User: The target is the protein component of ribonuclease P from Leptotrichiaceae, part of the enzyme that trims precursor tRNAs.

Target sequence: METIKKSEVFSVIYNKGEKIHTKYTLIFKYIYTPTFGFVASKKIGNAVVRNRLKRIFREVVRLNMNKFSPYCAYVIVAKKTCSQDFETLKYEKIEKDILLGLKRHEKNFNKDNKNISKSHKK

Starting minibinder, 86 residues: NKTNIKVKKIIGNFLGRFFEVSTPEEKIEPAKDAIKQLKKYKDSKFGKKVDKMIKKLKKLIKELKGGDKEKIEETVEEIVKFVRRN

Backbone model:
Amino acid sequence: METIKKSEVFSVIYNKGEKIHTKYTLIFKYIYTPTFGFVASKKIGNAVVRNRLKRIFREVVRLNMNKFSPYCAYVIVAKKTCSQDFETLKYEKIEKDILLGLKRHEKNFNKDNKNISKSHKK
Amino acid sequence: NKTNIKVKKIIGNFLGRFFEVSTPEEKIEPAKDAIKQLKKYKDSKFGKKVDKMIKKLKKLIKELKGGDKEKIEETVEEIVKFVRRN
């Protein structure tokens, strides 16, 4: 799994990317070489908390790579809800949350493309 | 649907290279390479989409040679929107 290293690349993804909201994450998606960024700010918790969350996000991606577009970069950002619920958060809860967000996002795009009120040819 | 994914991967790789370099001049070669790769799919089921994408990349190359940052950004956004919709 390749990770994003340049701050300029993060900036493009944050400013130009599609946003996928989940209960525990904000996920930025941009057409790019397939790379991943994992972010937990100092406001989420101490280093132990932040590193655990980033490790969980990384593992979700590793185990579910086929659910991510192979022509996009993704940045997965922890929300404050991770801090609020940290005592009960486990891999499976975050996995379900992220995958549901991805599925919902894909479904909305397919619906818009197929269920066109403008009758145009494809 | 592996062909549509391959076409989108060409654009993803192009954008990766595009944002890794700084000057408009340096960005021309990634755009030319993307056109070269896309031509392999002109006779596919997606040939019409490929032709439209090649047209956008050729427009981008002209704008890169002119150095108009605003037009360059606008055309990149057109390319991204086209891939998202298709």
């Amino acid at each position: 799994m390749e990770t994003i290293k340049k701050s300029e690349v993060f900036s493009v993804i944050y400013n130009k990317g599609e946003k996928i909201h989940t209960k525990y994450t904000l996920i930025f998606k941009y057409i790019y070489t397939p790379t991943f960024g994992f972010v937990a700010s100092k406001k989420i918790g101490n280093a132990v908390v932040r590193n655990r969350l980033k490790r969980i996000f990384r593992e979700v991606v590793r185990l579910n790579m086929n659910k991510f577009s192979p022509y996009c970069a993704y940045v997965i950002v922890a929300k404050k809800t991770c801090s609020q619920d940290f005592e009960t958060l486990k891999y499976e809860k975050i996995e379900k949350d992220i995958l549901l967000g991805l599925k919902r996002h894909e479904k909305n795009f397919n619906k818009d493309n197929k269920n066109i009120s403008k009758s145009h040819k494809k | 649907n592996k062909t549509n994914i391959k076409v989108k991967k060409i654009i993803g790789n192009f954008l990766g290279r595009f944002f890794e370099v700084s000057t408009p001049e340096e960005k021309i070669e990634p755009a030319k390479d993307a056109i070269k790769q896309l031509k392999k799919y002109k006779d596919s089921k997606f040939g019409k989409k490929v032709d439209k994408m090649i047209k956008k990349l050729k427009k981008l190359i002209k704008e890169l040679k002119g150095g108009d940052k605003e037009k360059i950004e606008e055309t990149v956004e057109e390319i991204v929107k086209f891939v998202r919709r298709n």

Where does the binder sit?

Reply: Its first and fourth helices cover the target's strand residues Tyr30 and Ile31, the loop residues Tyr32, Thr33, Pro70 and Tyr71, and neighboring helices. All structures and outcomes here are computed rather than measured, so real binding may differ. Each design is compared with the best so far, called the reference.

User: With K8F+G12W+F19Y+E77W, does the binder become less sticky toward the target?

Reply: Yes, it is predicted to be far less sticky. In the starting binder's first helix, Lys8 rests against target Tyr71, Gly12 shares a backbone hydrogen bond with target Thr33, and Phe19 nestles among target Val12, Tyr30 and Tyr32. Binder Glu77, in the fourth helix, forms a salt bridge with target Lys16. The variant has no reliable placement, perhaps owing to added bulk and lost charge pairing.

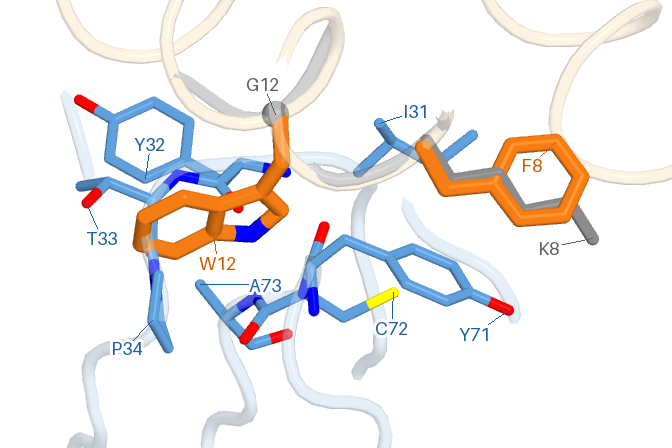
G12W and K8F are overlaid on the reference pose near target Thr33 and Tyr71, with old side chains gray, new ones orange and target residues blue. Each close-up shows one of several predicted models, with close polar atoms joined by dashes; some don't hold up in repeat predictions, and the text doesn't count them.

User: If we swap in G12I+L15I+G16H+R84K, does the binder hold on any differently?

Reply: Yes, its predicted hold is far weaker. In the reference, binder Leu15 leans on target Ile31, and binder Gly16 grazes target Tyr32 and Thr33. Binder Arg84 pairs with target Glu18, touches Phe109 and hydrogen bonds to the Lys16 backbone. No dependable arrangement emerges for the variant. Replacing both glycines may crowd the target loop, while lysine keeps arginine's charge but offers fewer hydrogen bonds.

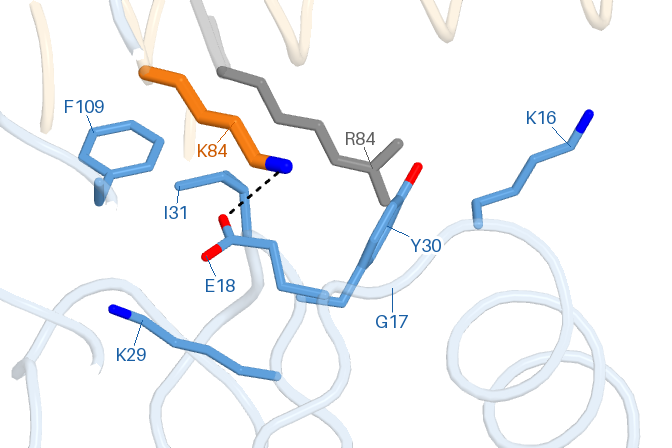
R84K is shown with target Lys16, Glu18 and Phe109.

User: What's K8R+L15R+F19R+E20M likely to do to binding?

Reply: Likely diminish it greatly, with no trustworthy complex predicted. Binder Leu15 and Phe19 cover largely nonpolar surface, where arginine's charge is probably costly to bury. Methionine also cannot keep the salt bridge from binder Glu20 to target Lys6.

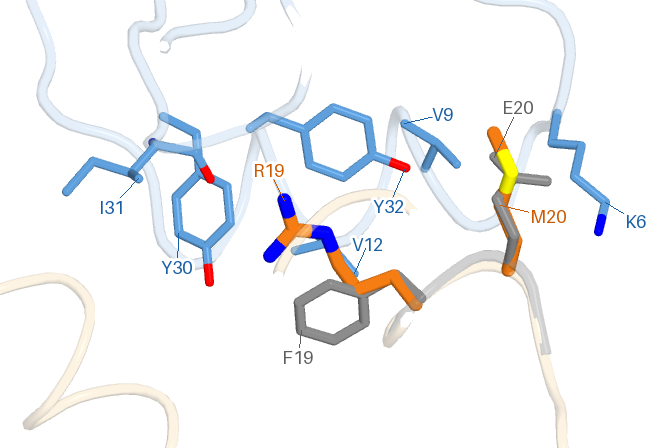
F19R and E20M are overlaid on the reference pose beside target Lys6, Val12 and Tyr30.

User: How should G16L+E20Y rank against the reference in binding?

Reply: Far below it, by prediction. Leucine adds bulk where binder Gly16 skims the target loop, and tyrosine removes the charge facing target Lys6. Either could explain why the binder no longer finds a clear position.

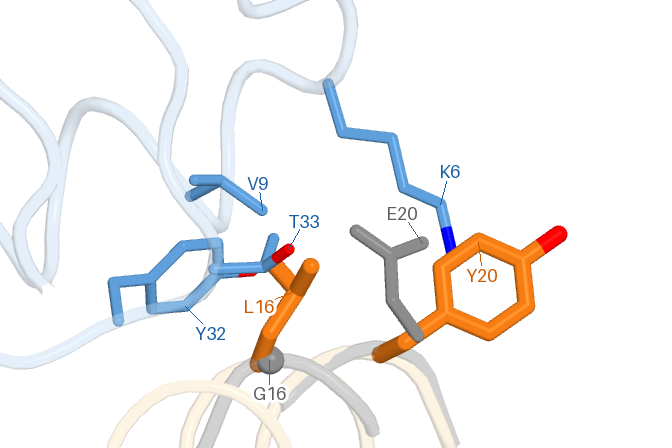
E20Y and G16L are superimposed on the reference pose near target Lys6, Tyr32 and Thr33.

User: Does L15V+F19N+E20Y+R84D make the binder less sticky?

Reply: Yes, much less sticky in the prediction, and its placement is uncertain. Valine and asparagine offer less nonpolar surface than binder Leu15 and Phe19, and the salt bridge to target Lys6 again loses its acid. Aspartate at binder position 84 would face target Glu18, plausibly turning attraction into repulsion.

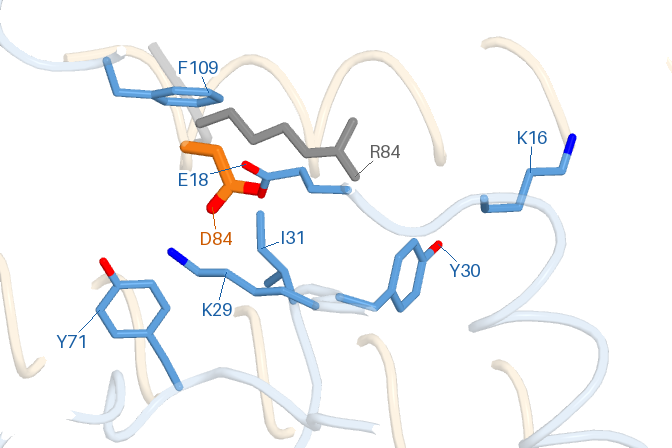
R84D is drawn on the reference pose with target Glu18, Lys29 and Phe109.

User: With K9Y+G16W, does the binder's hold change?

Reply: Yes, it is expected to loosen drastically. Binder Lys9 normally lies against target Pro70, but the variant's contacts cannot be assigned with confidence. Tryptophan may be too large for binder position 16, consistent with the histidine and leucine designs, though K9Y could contribute.

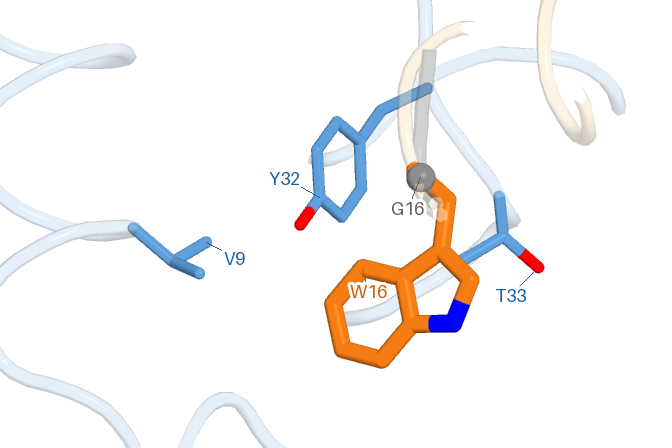
G16W is overlaid on the reference pose beside target Val9, Tyr32 and Thr33.

User: What is K9E+G12W+V80L+R84Q likely to do?

Reply: Sharply diminish predicted binding, leaving no settled docking. Binder Val80 sits against target Tyr30, where leucine would need more room. Glutamine cannot replace the salt bridge to target Glu18, and tryptophan may obstruct the backbone's approach to target Thr33. These effects cannot be separated.

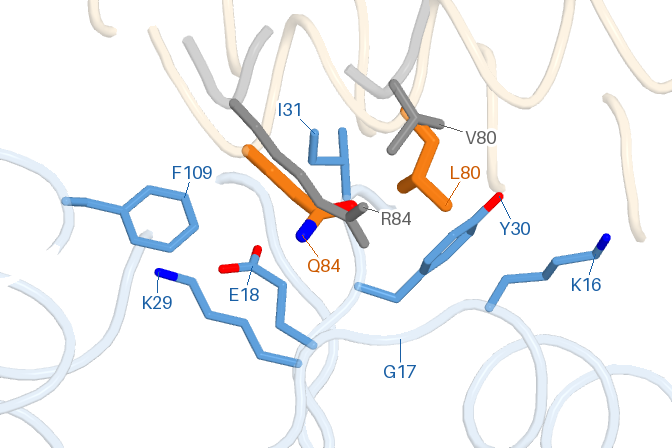
R84Q and V80L are placed on the reference pose near target Glu18, Tyr30 and Ile31.

User: Where does L15N+E77D rank against the reference?

Reply: Above it in predicted binding, so this becomes the reference. Where binder Leu15 simply touches target Ile31, Asn15 hydrogen bonds to that residue's backbone and contacts target Tyr32. An available backbone group on a strand can suit a small polar partner, which may explain the gain, although neither mutation is tested alone. Binder Asp77 keeps the salt bridge to target Lys16.

Elsewhere, binder Ile11 gains contact with target Ile31 and binder Phe19 with target Lys16, while hydrogen bonds from binder Glu20 and Arg84 disappear.

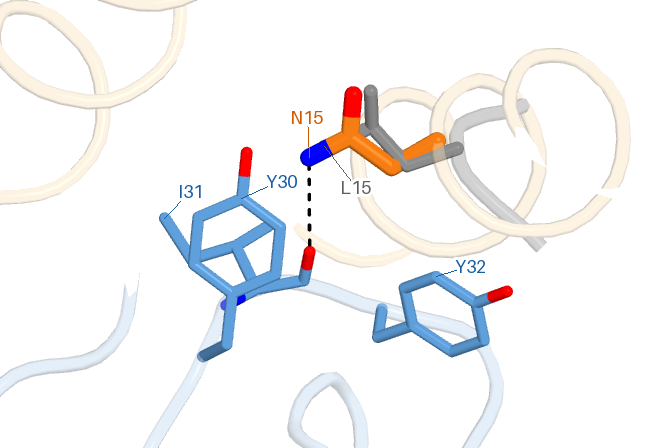
L15N is shown with target Tyr30, Ile31 and Tyr32.

User: Does adding I11L+G12S leave the binder less sticky?

Reply: Yes, far less sticky, as modelled. Binder Leu11 touches target Ile31, as isoleucine does. Binder Ser12 keeps the backbone bond to target Thr33 and adds hydrogen bonds to the backbones of target Tyr32, Thr33 and Tyr71. Other contacts shift, with binder Lys9 leaving target Pro70 and binder Val83 leaving target Ile31. These changes do not readily explain so large a drop, and extra hydrogen bonds evidently need not improve a design.

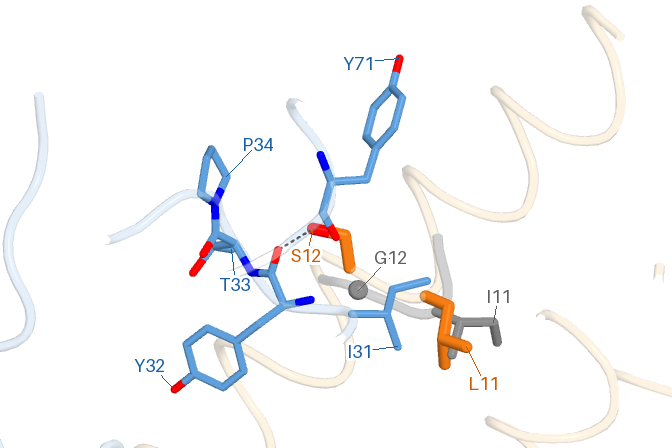
G12S and I11L appear beside target Ile31, Tyr32, Thr33 and Tyr71.

User: If we swap in K8L+G16S, does it hold on differently?

Reply: Yes, it is predicted to hold on better, and both mutations join the reference. Binder Leu8 retains lysine's contact with target Tyr71, offering the ring a wholly nonpolar partner. Binder Ser16 settles against target Tyr32 and Thr33 and hydrogen bonds to the latter, suggesting that serine fits a gap too tight for larger residues. Either mutation may supply the benefit. Meanwhile, binder Asn15 reaches target Tyr30, and binder Phe19 loses contact with target Tyr32.

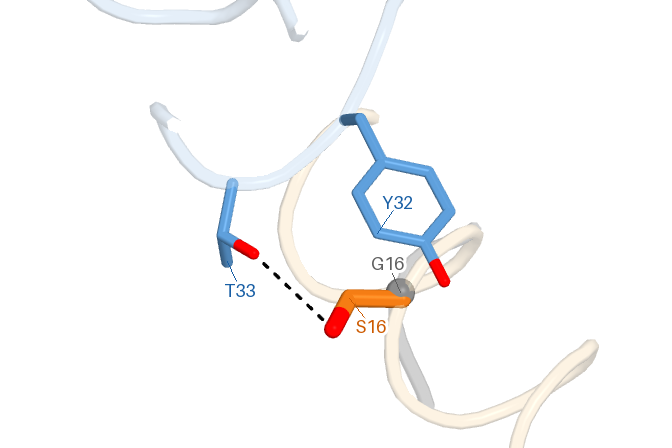
G16S is shown next to target Tyr32 and Thr33.

User: What's the likely effect of K9E+S16W+F19W+R85H?

Reply: Much weaker predicted binding, with no convincing complex. Tryptophan removes the hydroxyl of binder Ser16 and enlarges binder Phe19, which fits against target Val12, Lys16 and Tyr30, so crowding is plausible. The design also reverses the charge beside target Pro70 and changes binder Arg85, which only brushes target Asn113.

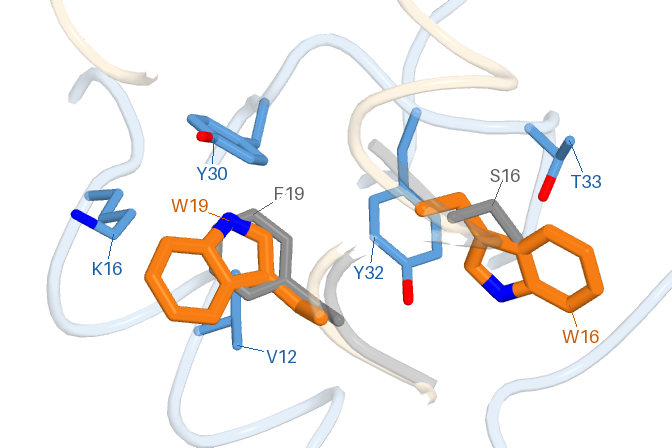
F19W and S16W are overlaid on the reference pose near target Val12, Tyr30 and Thr33.

User: How does L57T+E73D rank?

Reply: About level with the reference in computed binding, so it is not kept. Binder position 57, in the third helix, makes no lasting target contact with either side chain. At binder position 73, in the fourth, both acids pair with target Lys16, suggesting that either length serves.

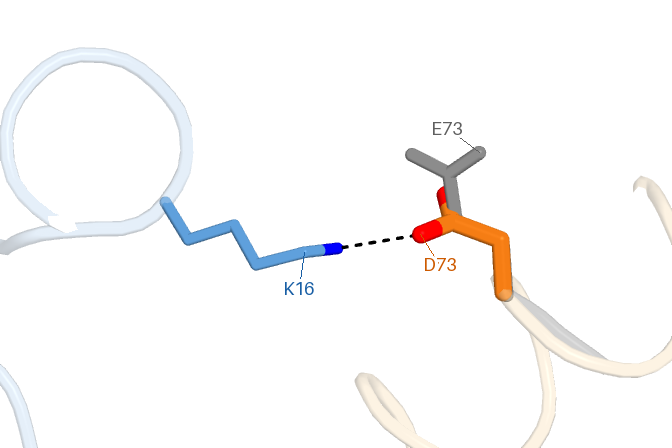
E73D is shown with target Lys16.

User: Is the binder less sticky with G12Y+F19V?

Reply: Yes, it is expected to be far less sticky, and it cannot be placed reliably. Tyrosine may prevent the close approach that binder Gly12 makes to target Thr33, while valine probably cannot span the patch that binder Phe19 covers.

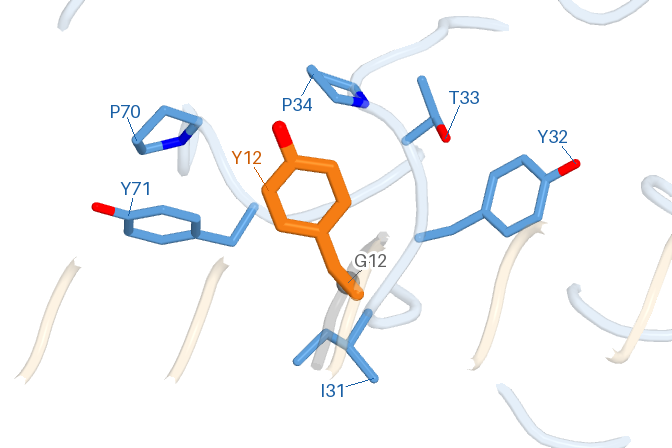
G12Y appears among target Tyr32, Thr33, Pro70 and Tyr71.

User: Does swapping in N15D+R84M alter its hold?

Reply: Yes, the modelled hold weakens severely, with no well-defined docking. Unlike binder Asn15, aspartate has no side-chain hydrogen bond donor to offer the target Ile31 backbone, and its charge may be hard to bury. Methionine could preserve some packing of binder Arg84, but not its salt bridge to target Glu18.

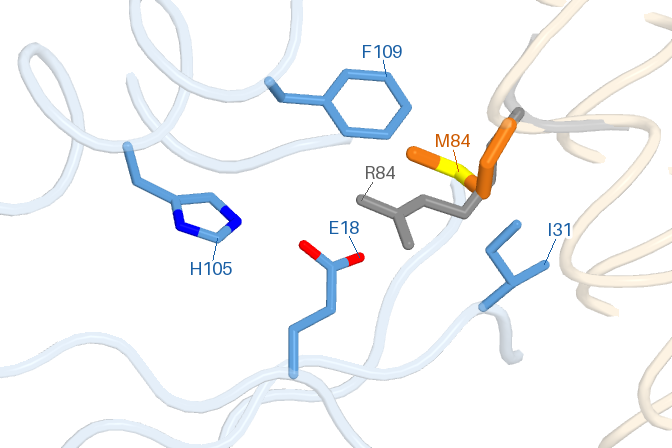
R84M is superimposed on the reference pose near target Glu18, Ile31 and Phe109.

User: What's Q37E+V83A likely to do to binding?

Reply: Likely nothing much, according to the prediction, so the reference stands. Binder position 37, in the second helix, has no consistent target contact before or after. Binder position 83 only skims target Ile31 as either valine or alanine, so there is probably little to lose.

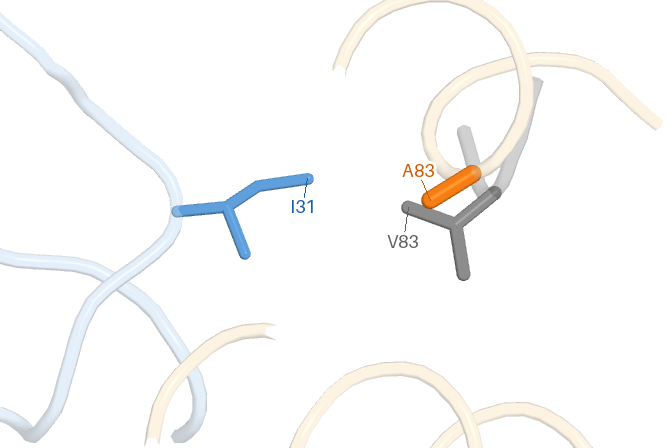
V83A is shown beside target Ile31.

User: How should N15S+K45E+E73D+V83A be ranked?

Reply: Above the reference in predicted binding, and all four mutations carry forward. Binder Ser15 keeps asparagine's hydrogen bond to the target Ile31 backbone and its contact with Tyr32, but leaves Tyr30. Binder loop position 45 has no stable target contact either way, Asp73 still pairs with target Lys16, and binder Ala83 remains marginal.

Binder Val80 gains target Ile31, and binder Arg84 gains a salt bridge to target Glu106 while nearing the like-charged Lys29. Binder Ser16 loses its hydrogen bond. Since E73D and V83A appear in neutral designs, N15S or K45E may matter more, but neither is isolated.

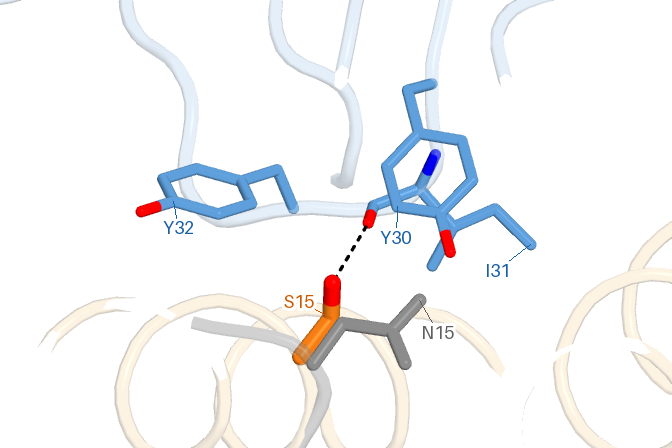
N15S appears with target Tyr30, Ile31 and Tyr32.

User: With G12W+S15Y, does the binder become less sticky?

Reply: Yes, far less sticky by prediction, with no credible placement. Binder Gly12 and Ser15 both hydrogen bond to the target backbone, and large rings probably push the helix out of reach.

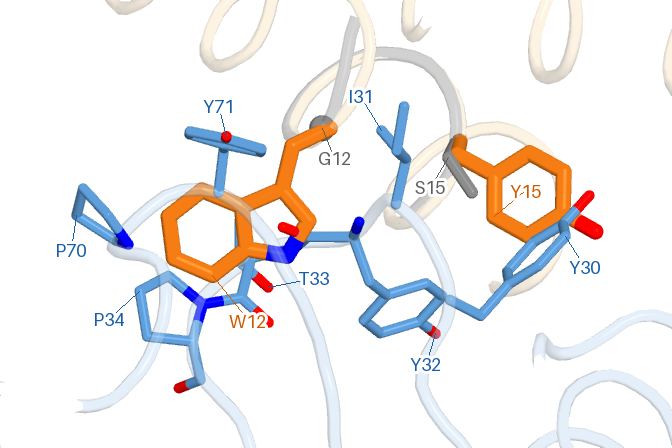
G12W and S15Y are overlaid on the reference pose near target Ile31, Thr33 and Tyr71.

User: Which design is best overall?

Reply: The one carrying K8L+L15S+G16S+K45E+E73D+E77D+V83A. Its predicted binding is far better than the start's, and its interface is modelled with confidence.

Final sequence: NKTNIKVLKIIGNFSSRFFEVSTPEEKIEPAKDAIKQLKKYKDSEFGKKVDKMIKKLKKLIKELKGGDKEKIDETVDEIVKFARRN

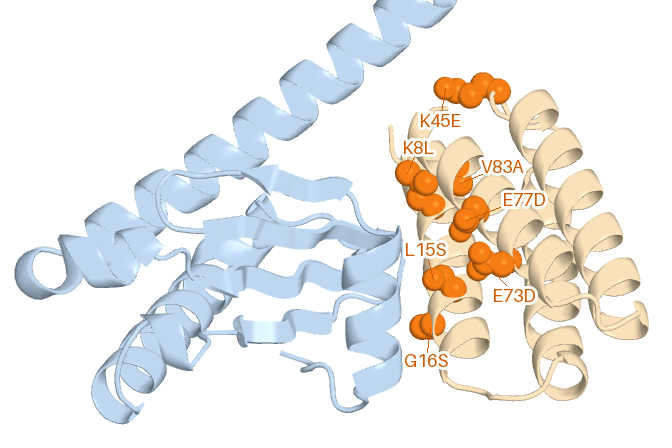
The whole final complex shows the target in pale blue and the binder in pale orange, with side chains that differ from the start as orange spheres.

User: What does this target want from a binder?

Reply: The predictions favor small residues where the first helix meets target Ile31 through Thr33: glycine at binder position 12, serine or asparagine at 15, and serine at 16. Around them, they favor nonpolar packing, with binder Leu8 on target Tyr71, binder Ile11 and Val80 on target Ile31, and binder Phe19 on target Val12 and Tyr30.

Complementary charges complete the favored interface: acids at binder positions 73 and 77 face target Lys16, and binder Arg84 faces target Glu18 and Glu106. Binder Glu20 stays too, hydrogen bonding to target Lys6 and Tyr32.

The predictions discourage replacing binder Gly12, even with serine, putting bulk at 16, placing charge or an aromatic ring at 15, and substituting Phe19, Glu20 or Arg84. Because every design combines mutations, these preferences are inferred from recurring patterns.